Student: The target is a DUF2508 domain-containing protein from Eubacteriales: MPTNTNHHYEADVYLRSSYSDLITEIALVRKEIEAADNLFQNASDPDLIDSYIFQGNAARKRYSFLIKQAKRTPALT

The starting nanobody, numbered sequentially like the target, is: QWQLVESGGGLVQAGGSLRLSCTASGFTFSSNIMGWYRQTAGNEREWVAFINTKGATAYADSVKGRFTISRDNAKNTVYLQMNSLKPEDTAVYYCAARGIPRGILAEGIDYWGQGTPVTVSS

Structure prediction before any mutation:
């Protein structure tokens, strides 16, 4: 960990906070995916079925984005 | 452990039909939403059809009325009946099981087969 200035300390704290927020957001999006899939499992109305498929697909795109972000932050373990 | 194996792809003339099969092992097939995706060269995979555990189905607009998804839980198999095929249906078709946890940082939530190529010639 660099110790040469407050500038480096602040950047390191920001990265750790950003990664923690990212992990939290990933967990939330996983719950959104599960919720959408559960809604589809219990639906019979065609319009609701379509809505829940769209909902699950959108959440999967957000998940993919967040995972890519997480893999670009290896310094935070 | 998880295996999804697609079969039934091939070359067919426009207007023809193919039936794809996907056999699953290593998980409780009857408890999962199953589906089909397809991918053309240079593009992202796109969903085609899904079927829930009670037999309710959903289809992408581009295949409604031509494709039918079904499942046989006793055989751990999901099918895609493709009728009135068009050259635009040419793609690699992937079987998928939706919502299978593989760790918090896994690249995807869904589990995929290796794909079966379908070519529709004019």
């Amino acid at each position: 960990m660099p110790t040469n200035t407050n500038h480096h300390y602040e950047a390191d704290v920001y990265l750790r906070s950003s990664y923690s927020d990212l992990i939290t957001e990933i967990a939330l999006v996983r719950k959104e995916i599960e919720a959408a899939d559960n809604l589809f499992q219990n639906a019979s109305d065609p319009d609701l079925i379509d809505s829940y498929i769209f909902q699950g697909n959108a959440a999967r795109k957000r998940y993919s984005f967040l995972i890519k972000q997480a893999k670009r932050t290896p310094a935070l373990t | 452990q998880w295996q999804l194996v697609e079969s039934g792809g091939g070359l067919v003339q426009a207007g023809g039909s193919l039936r794809l099969s996907c056999t699953a092992s290593g998980f409780t097939f009857s408890s999962n939403i199953m589906g089909w995706y397809r991918q053309t060269a240079g593009n992202e995979r796109e969903w085609v059809a899904f079927i829930n555990t009670k037999g309710a189905t959903a289809y992408a607009d581009s295949v409604k009325g031509r494709f039918t998804i079904s499942r046989d839980n006793a055989k751990n198999t999901v099918y895609l009946q493709m009728n009135s095929l068009k050259p635009e249906d040419t793609a690699v078709y992937y079987c998928a099981a939706r919502g299978i946890p593989r760790g918090i940082l896994a690249e995807g939530i869904d589990y995929w087969g290796q794909g079966t190529p379908v070519t529709v010639s004019s």

Tutor: All structures and changes in binding here are computed predictions, not laboratory measurements.

Student: What does A58G do? This CDR2 alanine only grazes target I49, D50 and I53.

Tutor: The modelled interface improves, making this variant the baseline for further edits. Glycine grazes the same residues, while binder W47 gains packing against target F54. Losing the methyl group may let the surfaces settle together.

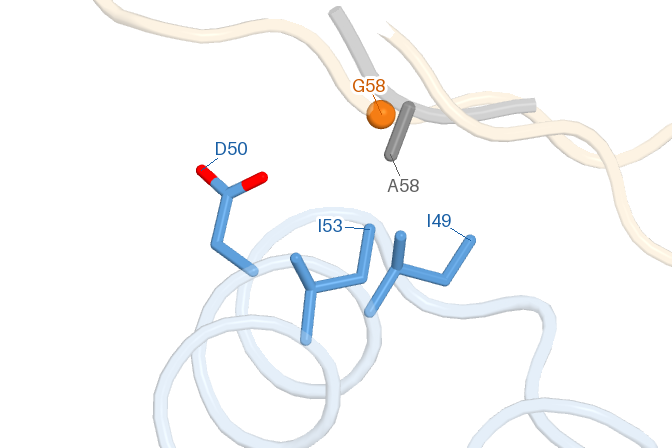
A58G beside target I49, D50 and I53, with the old side chain gray, the new orange and the target's residues blue. Only one of the repeated predictions is pictured each time, with dashes for its possible hydrogen bonds; the text goes by what most predictions agree on, which may be fewer bonds.

Student: And N52Q with A56Y? Binder N52 hydrogen-bonds to the target's F40 backbone and packs against F40 and Q41; binder A56 skims target F40, A43 and I49.

Tutor: Predicted binding diminishes sharply, so the baseline stays. The variant cannot be placed reliably. Glutamine may be too long for that backbone bond, but the two edits are not separated here.

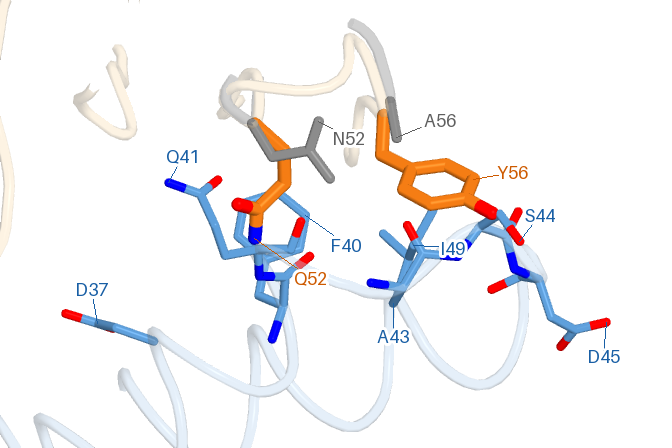
N52Q and A56Y laid onto the earlier pose, near target F40, Q41, A43 and I49.

Student: What about A56Y with T53S, L105I and I109L? Binder T53 hydrogen-bonds and packs with target Q41. In CDR3, L105 touches target I23 and I67, and I109 touches target I33 and Y63.

Tutor: Together they are predicted to boost binding, and all four join the baseline. Y56 rests against target S44 and I49, S53 keeps the hydrogen bonds to Q41, and binder S31 adds another. I105 and L109 touch less than their predecessors, so the gain plausibly comes from CDR2.

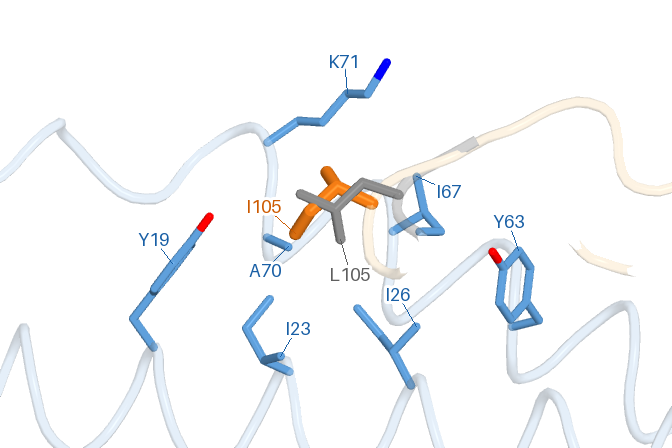
L105I near target I23, I67 and K71.

Student: Binder P101 lies against target R30, and L109 against target Y63. How do P101Q and L109I fare?

Tutor: The modelled interface holds level, and neither is kept. Q101 has no stable contact, while I109 adds target R30 and I33, perhaps offsetting that loss.

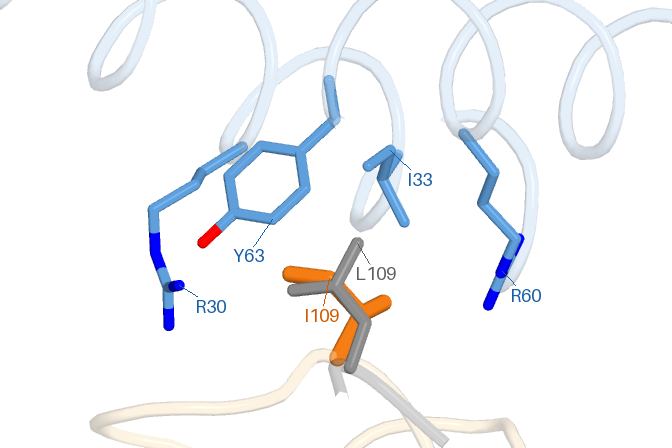
L109I among target R30, I33, R60 and Y63.

Student: And Y56L with R98D? Binder Y56 covers target S44 and I49; binder R98 hydrogen-bonds to target N57 and lies against R60 despite their shared charge.

Tutor: The modelled interface deteriorates greatly, and both are dropped. L56 retains only I49, and the D98 backbone bonds to R60. The binder shifts, losing its E44 salt bridge to target K61 and packing against target F54 and Y63. Removing charge repulsion apparently cannot make up for that.

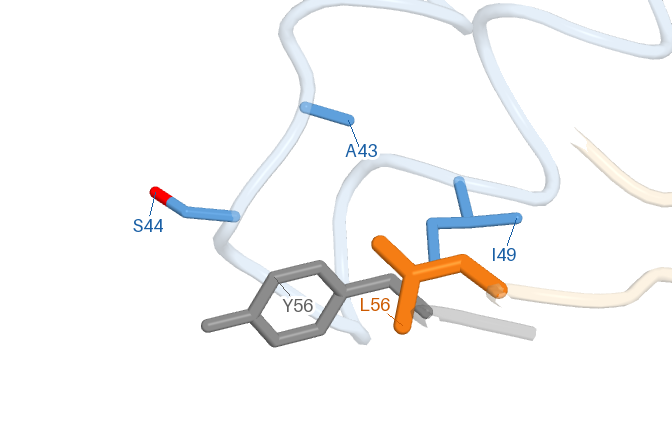
Y56L beside target A43, S44 and I49.

Student: What of I104V and I105F? Binder I104 touches target I23 and I26, while I105 brushes target I67 and K71.

Tutor: Predicted binding is about the same, so the baseline stands. Valine keeps only I23, and phenylalanine reaches target Y19, I23 and A70. This may simply trade one hydrophobic contact for another.

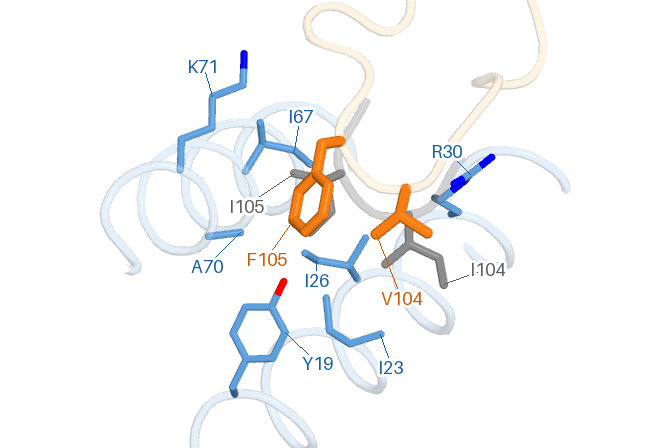
I104V and I105F near target Y19, I23, I26 and A70.

Student: Suppose S53T and G58A restore two original residues. Binder S53 hydrogen-bonds to target Q41, and G58 skims target I49, D50 and I53.

Tutor: That is predicted to diminish binding greatly, and the baseline stays. T53 touches Q41 without the hydrogen bonds, and A58 presses against I53. The added methyl groups may crowd this closely fitted face.

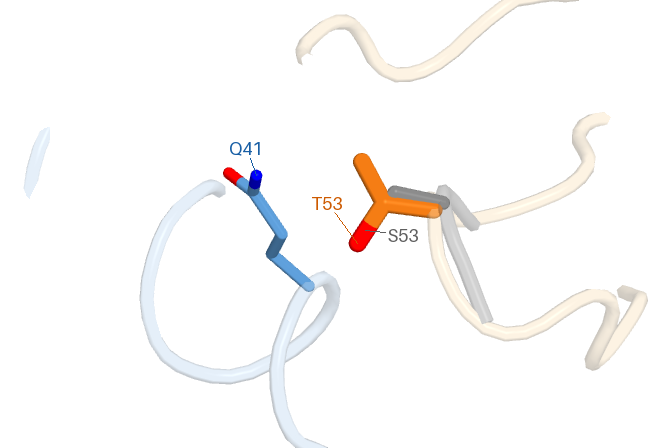
S53T beside target Q41.

Student: How about Y56A and R98Q, replacing the ring on target S44 and I49 and the arginine on target N57 and R60?

Tutor: The modelled interface deteriorates, so neither carries forward. Both new residues make only glancing contact, and binder N52 loses a hydrogen bond to the target's A43 backbone. The smaller side chains probably leave useful surface uncovered.

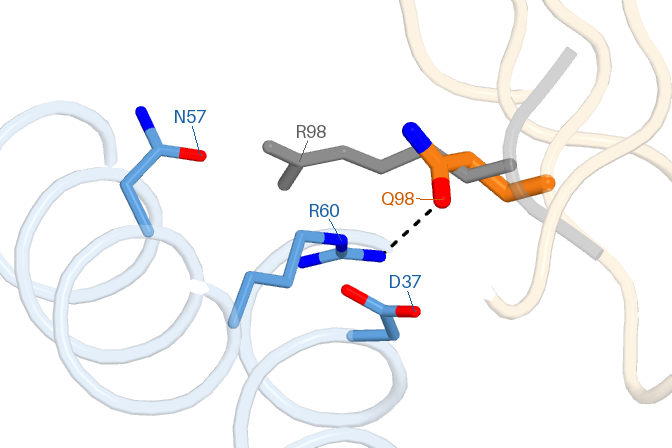
R98Q near target D37, N57 and R60.

Student: And F50N with Y56H? Binder F50 sits against target F40 and I53, and Y56 against target S44 and I49.

Tutor: This pair is predicted to diminish binding and is set aside. Histidine keeps tyrosine's partners and bonds to the target's A43 backbone, while binder N52 loses its bond there. N50 no longer reaches I53, suggesting that a small polar residue suits this hydrophobic patch poorly.

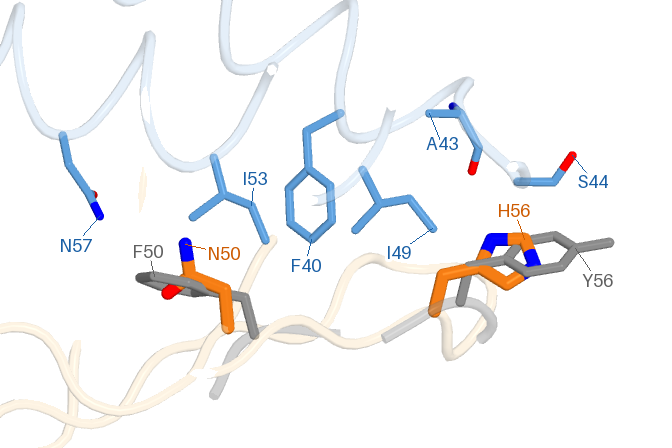
F50N and Y56H near target F40, A43, S44, I49 and I53.

Student: At those same positions, what do F50L and Y56R do?

Tutor: The modelled interface is essentially unchanged, as is the baseline. Leucine touches both target F40 and I53, and arginine covers target S44 and I49. Packing seems to matter more here than aromaticity.

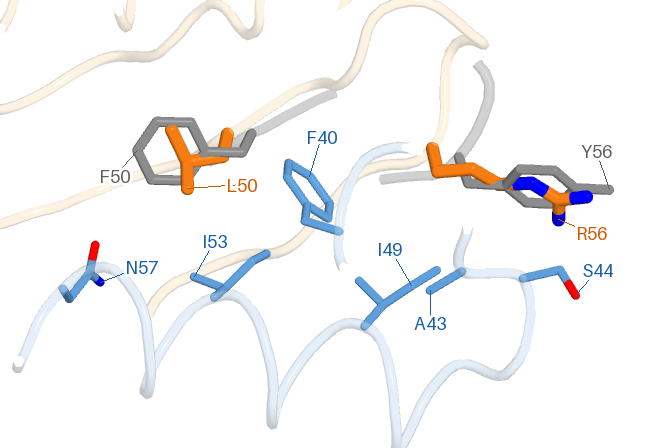
F50L and Y56R near target F40, S44, I49 and I53.

Student: What about P101A and E107D? Binder P101 meets target R30, and E107 just reaches target K71.

Tutor: Predicted binding holds steady, and neither is adopted. A101 loses its contact, while D107 forms a salt bridge with K71 and binder I105 picks up R30. These changes may cancel.

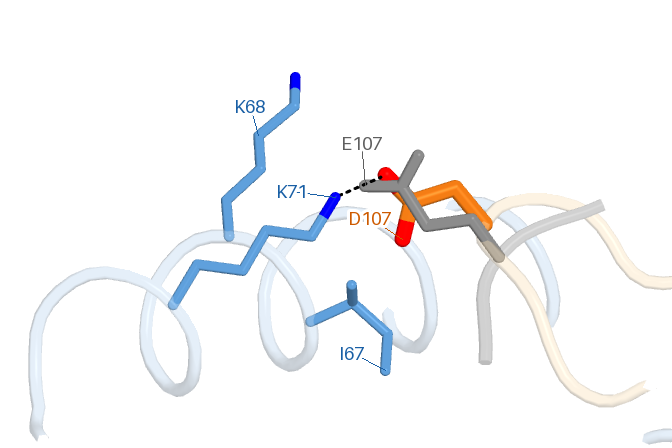
E107D near target I67, K68 and K71.

Student: And A106T with D110F? Binder A106 grazes target Y63 and I67; D110 forms a salt bridge with target R60.

Tutor: The modelled interface improves, giving a new baseline. T106 has no stable contact, but F110 lies against R60, which also bonds to the binder's G108 backbone. An aromatic ring can pair well with arginine, possibly outweighing the lost salt bridges there and between binder K64 and target D50. Neither edit is isolated, though.

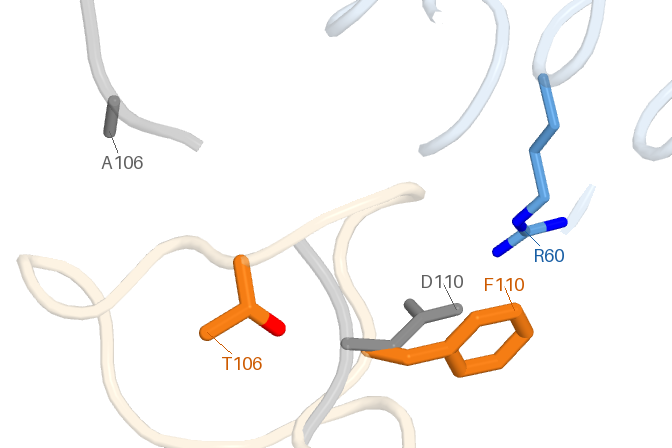
A106T and D110F with target R60, the old binder laid onto the new pose.

Student: Binder S53 hydrogen-bonds to target Q41, and the G108 backbone to target R60. What follows from S53M and G108I?

Tutor: The modelled interface deteriorates severely, and both are discarded. No dependable binding arrangement emerges. Either bulky replacement could crowd the target, and isoleucine might also restrict the CDR3 backbone.

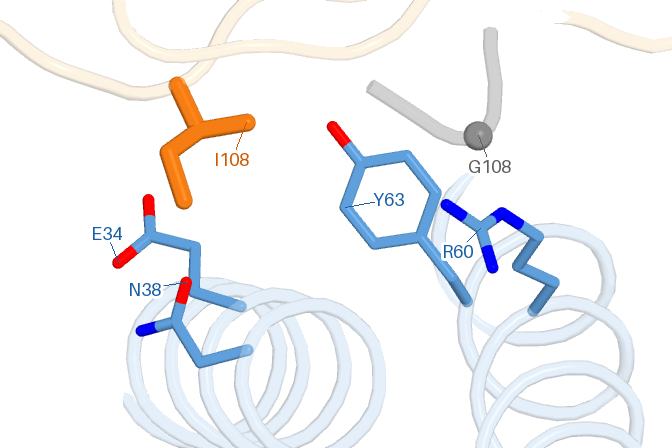
G108I laid onto the earlier pose, near target E34, N38, R60 and Y63.

Student: And P101A alone? In this baseline the proline has no persistent target contact.

Tutor: It is predicted to diminish binding, so proline stays. Alanine has no persistent contact either, so contacts do not explain this. Proline may help shape the loop, though replacing it in earlier pairs was tolerated.

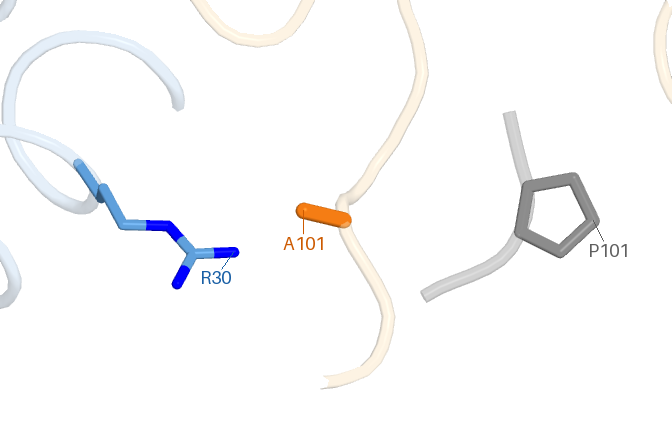
P101A near target R30, the old binder laid onto the new pose.

Student: What about T57A and G99R? Binder T57 brushes target I49, and G99 has no regular partner.

Tutor: They are predicted to boost binding, and both enter the baseline. Neither gains a contact. Elsewhere, binder F50 reaches target R60, binder I105 meets target I23, and binder K64 regains target D50, while some other contacts disappear. The benefit is presumably indirect.

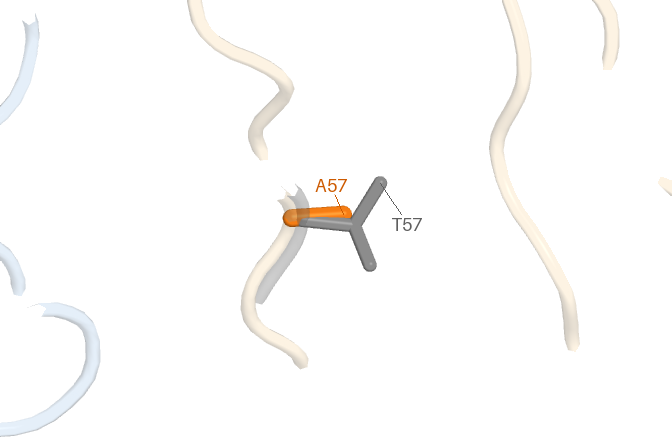
T57A, with no target residue close enough to be drawn.

Student: Binder T106 now skims target Y63 and I67. What does T106I change?

Tutor: Predicted binding barely moves, so threonine remains. Isoleucine packs against target I26 and I67, but binder I105 loses target I23, probably an even exchange.

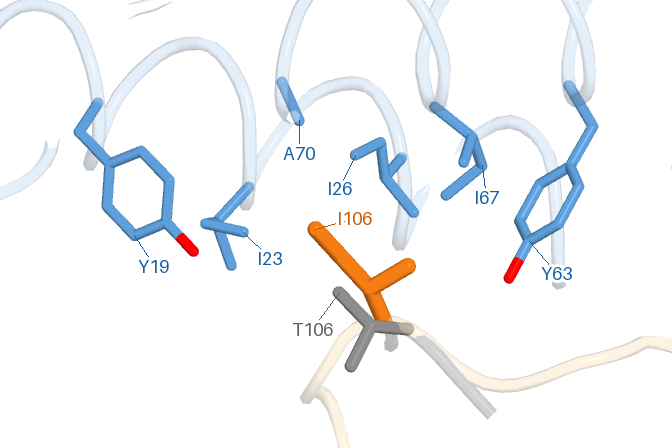
T106I near target I23, I26, Y63 and I67.

Student: How do Y56A, G58A, L109F and F110D fare together? Y56 covers target S44 and I49, G58 skims the patch around target I53, L109 touches target I33, R60 and Y63, and F110 touches R60.

Tutor: The modelled interface deteriorates greatly, leaving the baseline in place. A56 keeps only I49, A58 presses on I53, F109 swaps R60 for target R30, and D110 restores the R60 salt bridge. Binder R98 loses its salt bridge to target D37. Undoing three edits from earlier gains is the likely cost, though F109 could contribute.

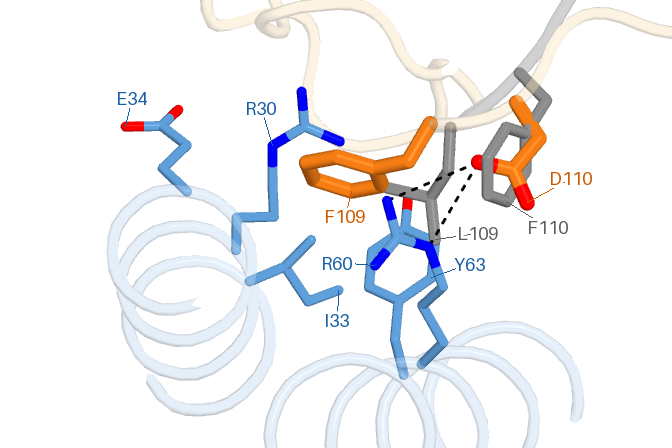
L109F and F110D near target R30, I33, R60 and Y63.

Student: And N52G? This binder asparagine hydrogen-bonds to the target backbone at F40 and A43 and packs against F40 and Q41.

Tutor: This single edit is predicted to diminish binding drastically, so N52 stays. The binder has no reliable placement. Glycine lacks the side-chain amide, which suggests those bonds anchor CDR2.

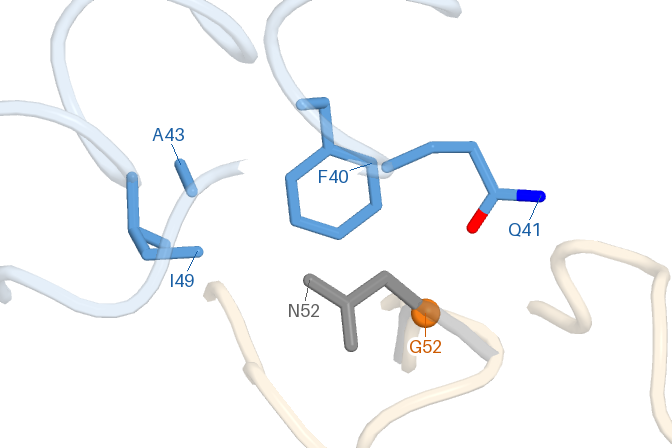
N52G laid onto the earlier pose, near target F40, Q41, A43 and I49.

Student: What about Y56A, G58A, R98Q and P101A? Y56 and G58 sit as before, R98 forms a salt bridge with target D37, and P101 touches target E34.

Tutor: The modelled interface deteriorates, and none is kept. A56 makes only light contact, A58 meets target I53, Q98 holds D37 by a hydrogen bond instead, and A101 loses E34. Binder N52 also loses its bond to target A43. Several losses probably add up.

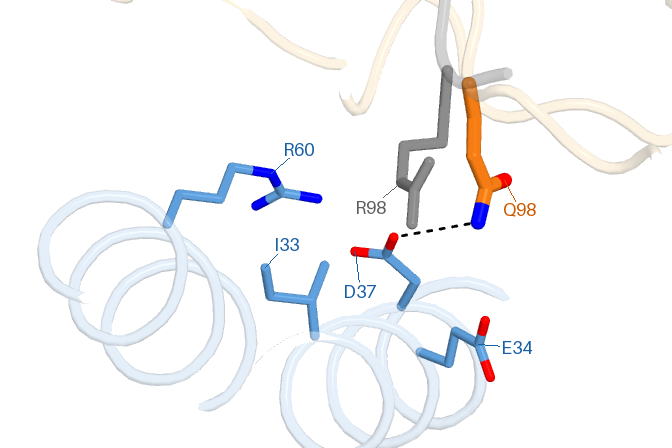
R98Q near target I33, E34, D37 and R60.

Student: Which design is best overall?

Tutor: The baseline carrying T53S, A56Y, T57A, A58G, G99R, L105I, A106T, I109L and D110F. Its interface is confidently predicted and far better than the starting one: QWQLVESGGGLVQAGGSLRLSCTASGFTFSSNIMGWYRQTAGNEREWVAFINSKGYAGYADSVKGRFTISRDNAKNTVYLQMNSLKPEDTAVYYCAARRIPRGIITEGLFYWGQGTPVTVSS

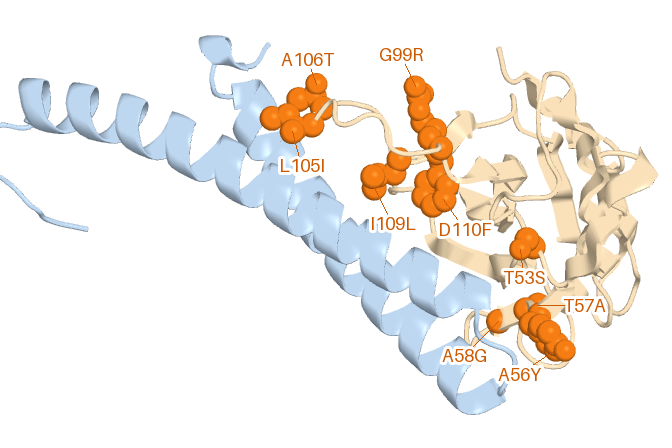
The final complex, target pale blue and binder pale orange, with side chains that differ from the start as orange spheres.

Student: So what does this target want from a binder?

Tutor: The predictions favor a closely fitted CDR2. Asparagine at 52, bonding to the target backbone at F40 and A43, and glycine at 58 both have support from single edits. Combined edits suggest a hydrophobic residue at 50 against target F40 and I53, serine at 53 for target Q41, and a large side chain at 56 across target S44 and I49.

In CDR3 they favor arginine at 98 near target D37, proline at 101, leucine or isoleucine at 109 against target Y63 and, tentatively, phenylalanine at 110 against target R60. They argue against replacing N52, enlarging 53, 58 or 108, shrinking 56 or removing the positive charge at 98. Extra hydrophobic bulk at 105 or 106 brings no predicted gain.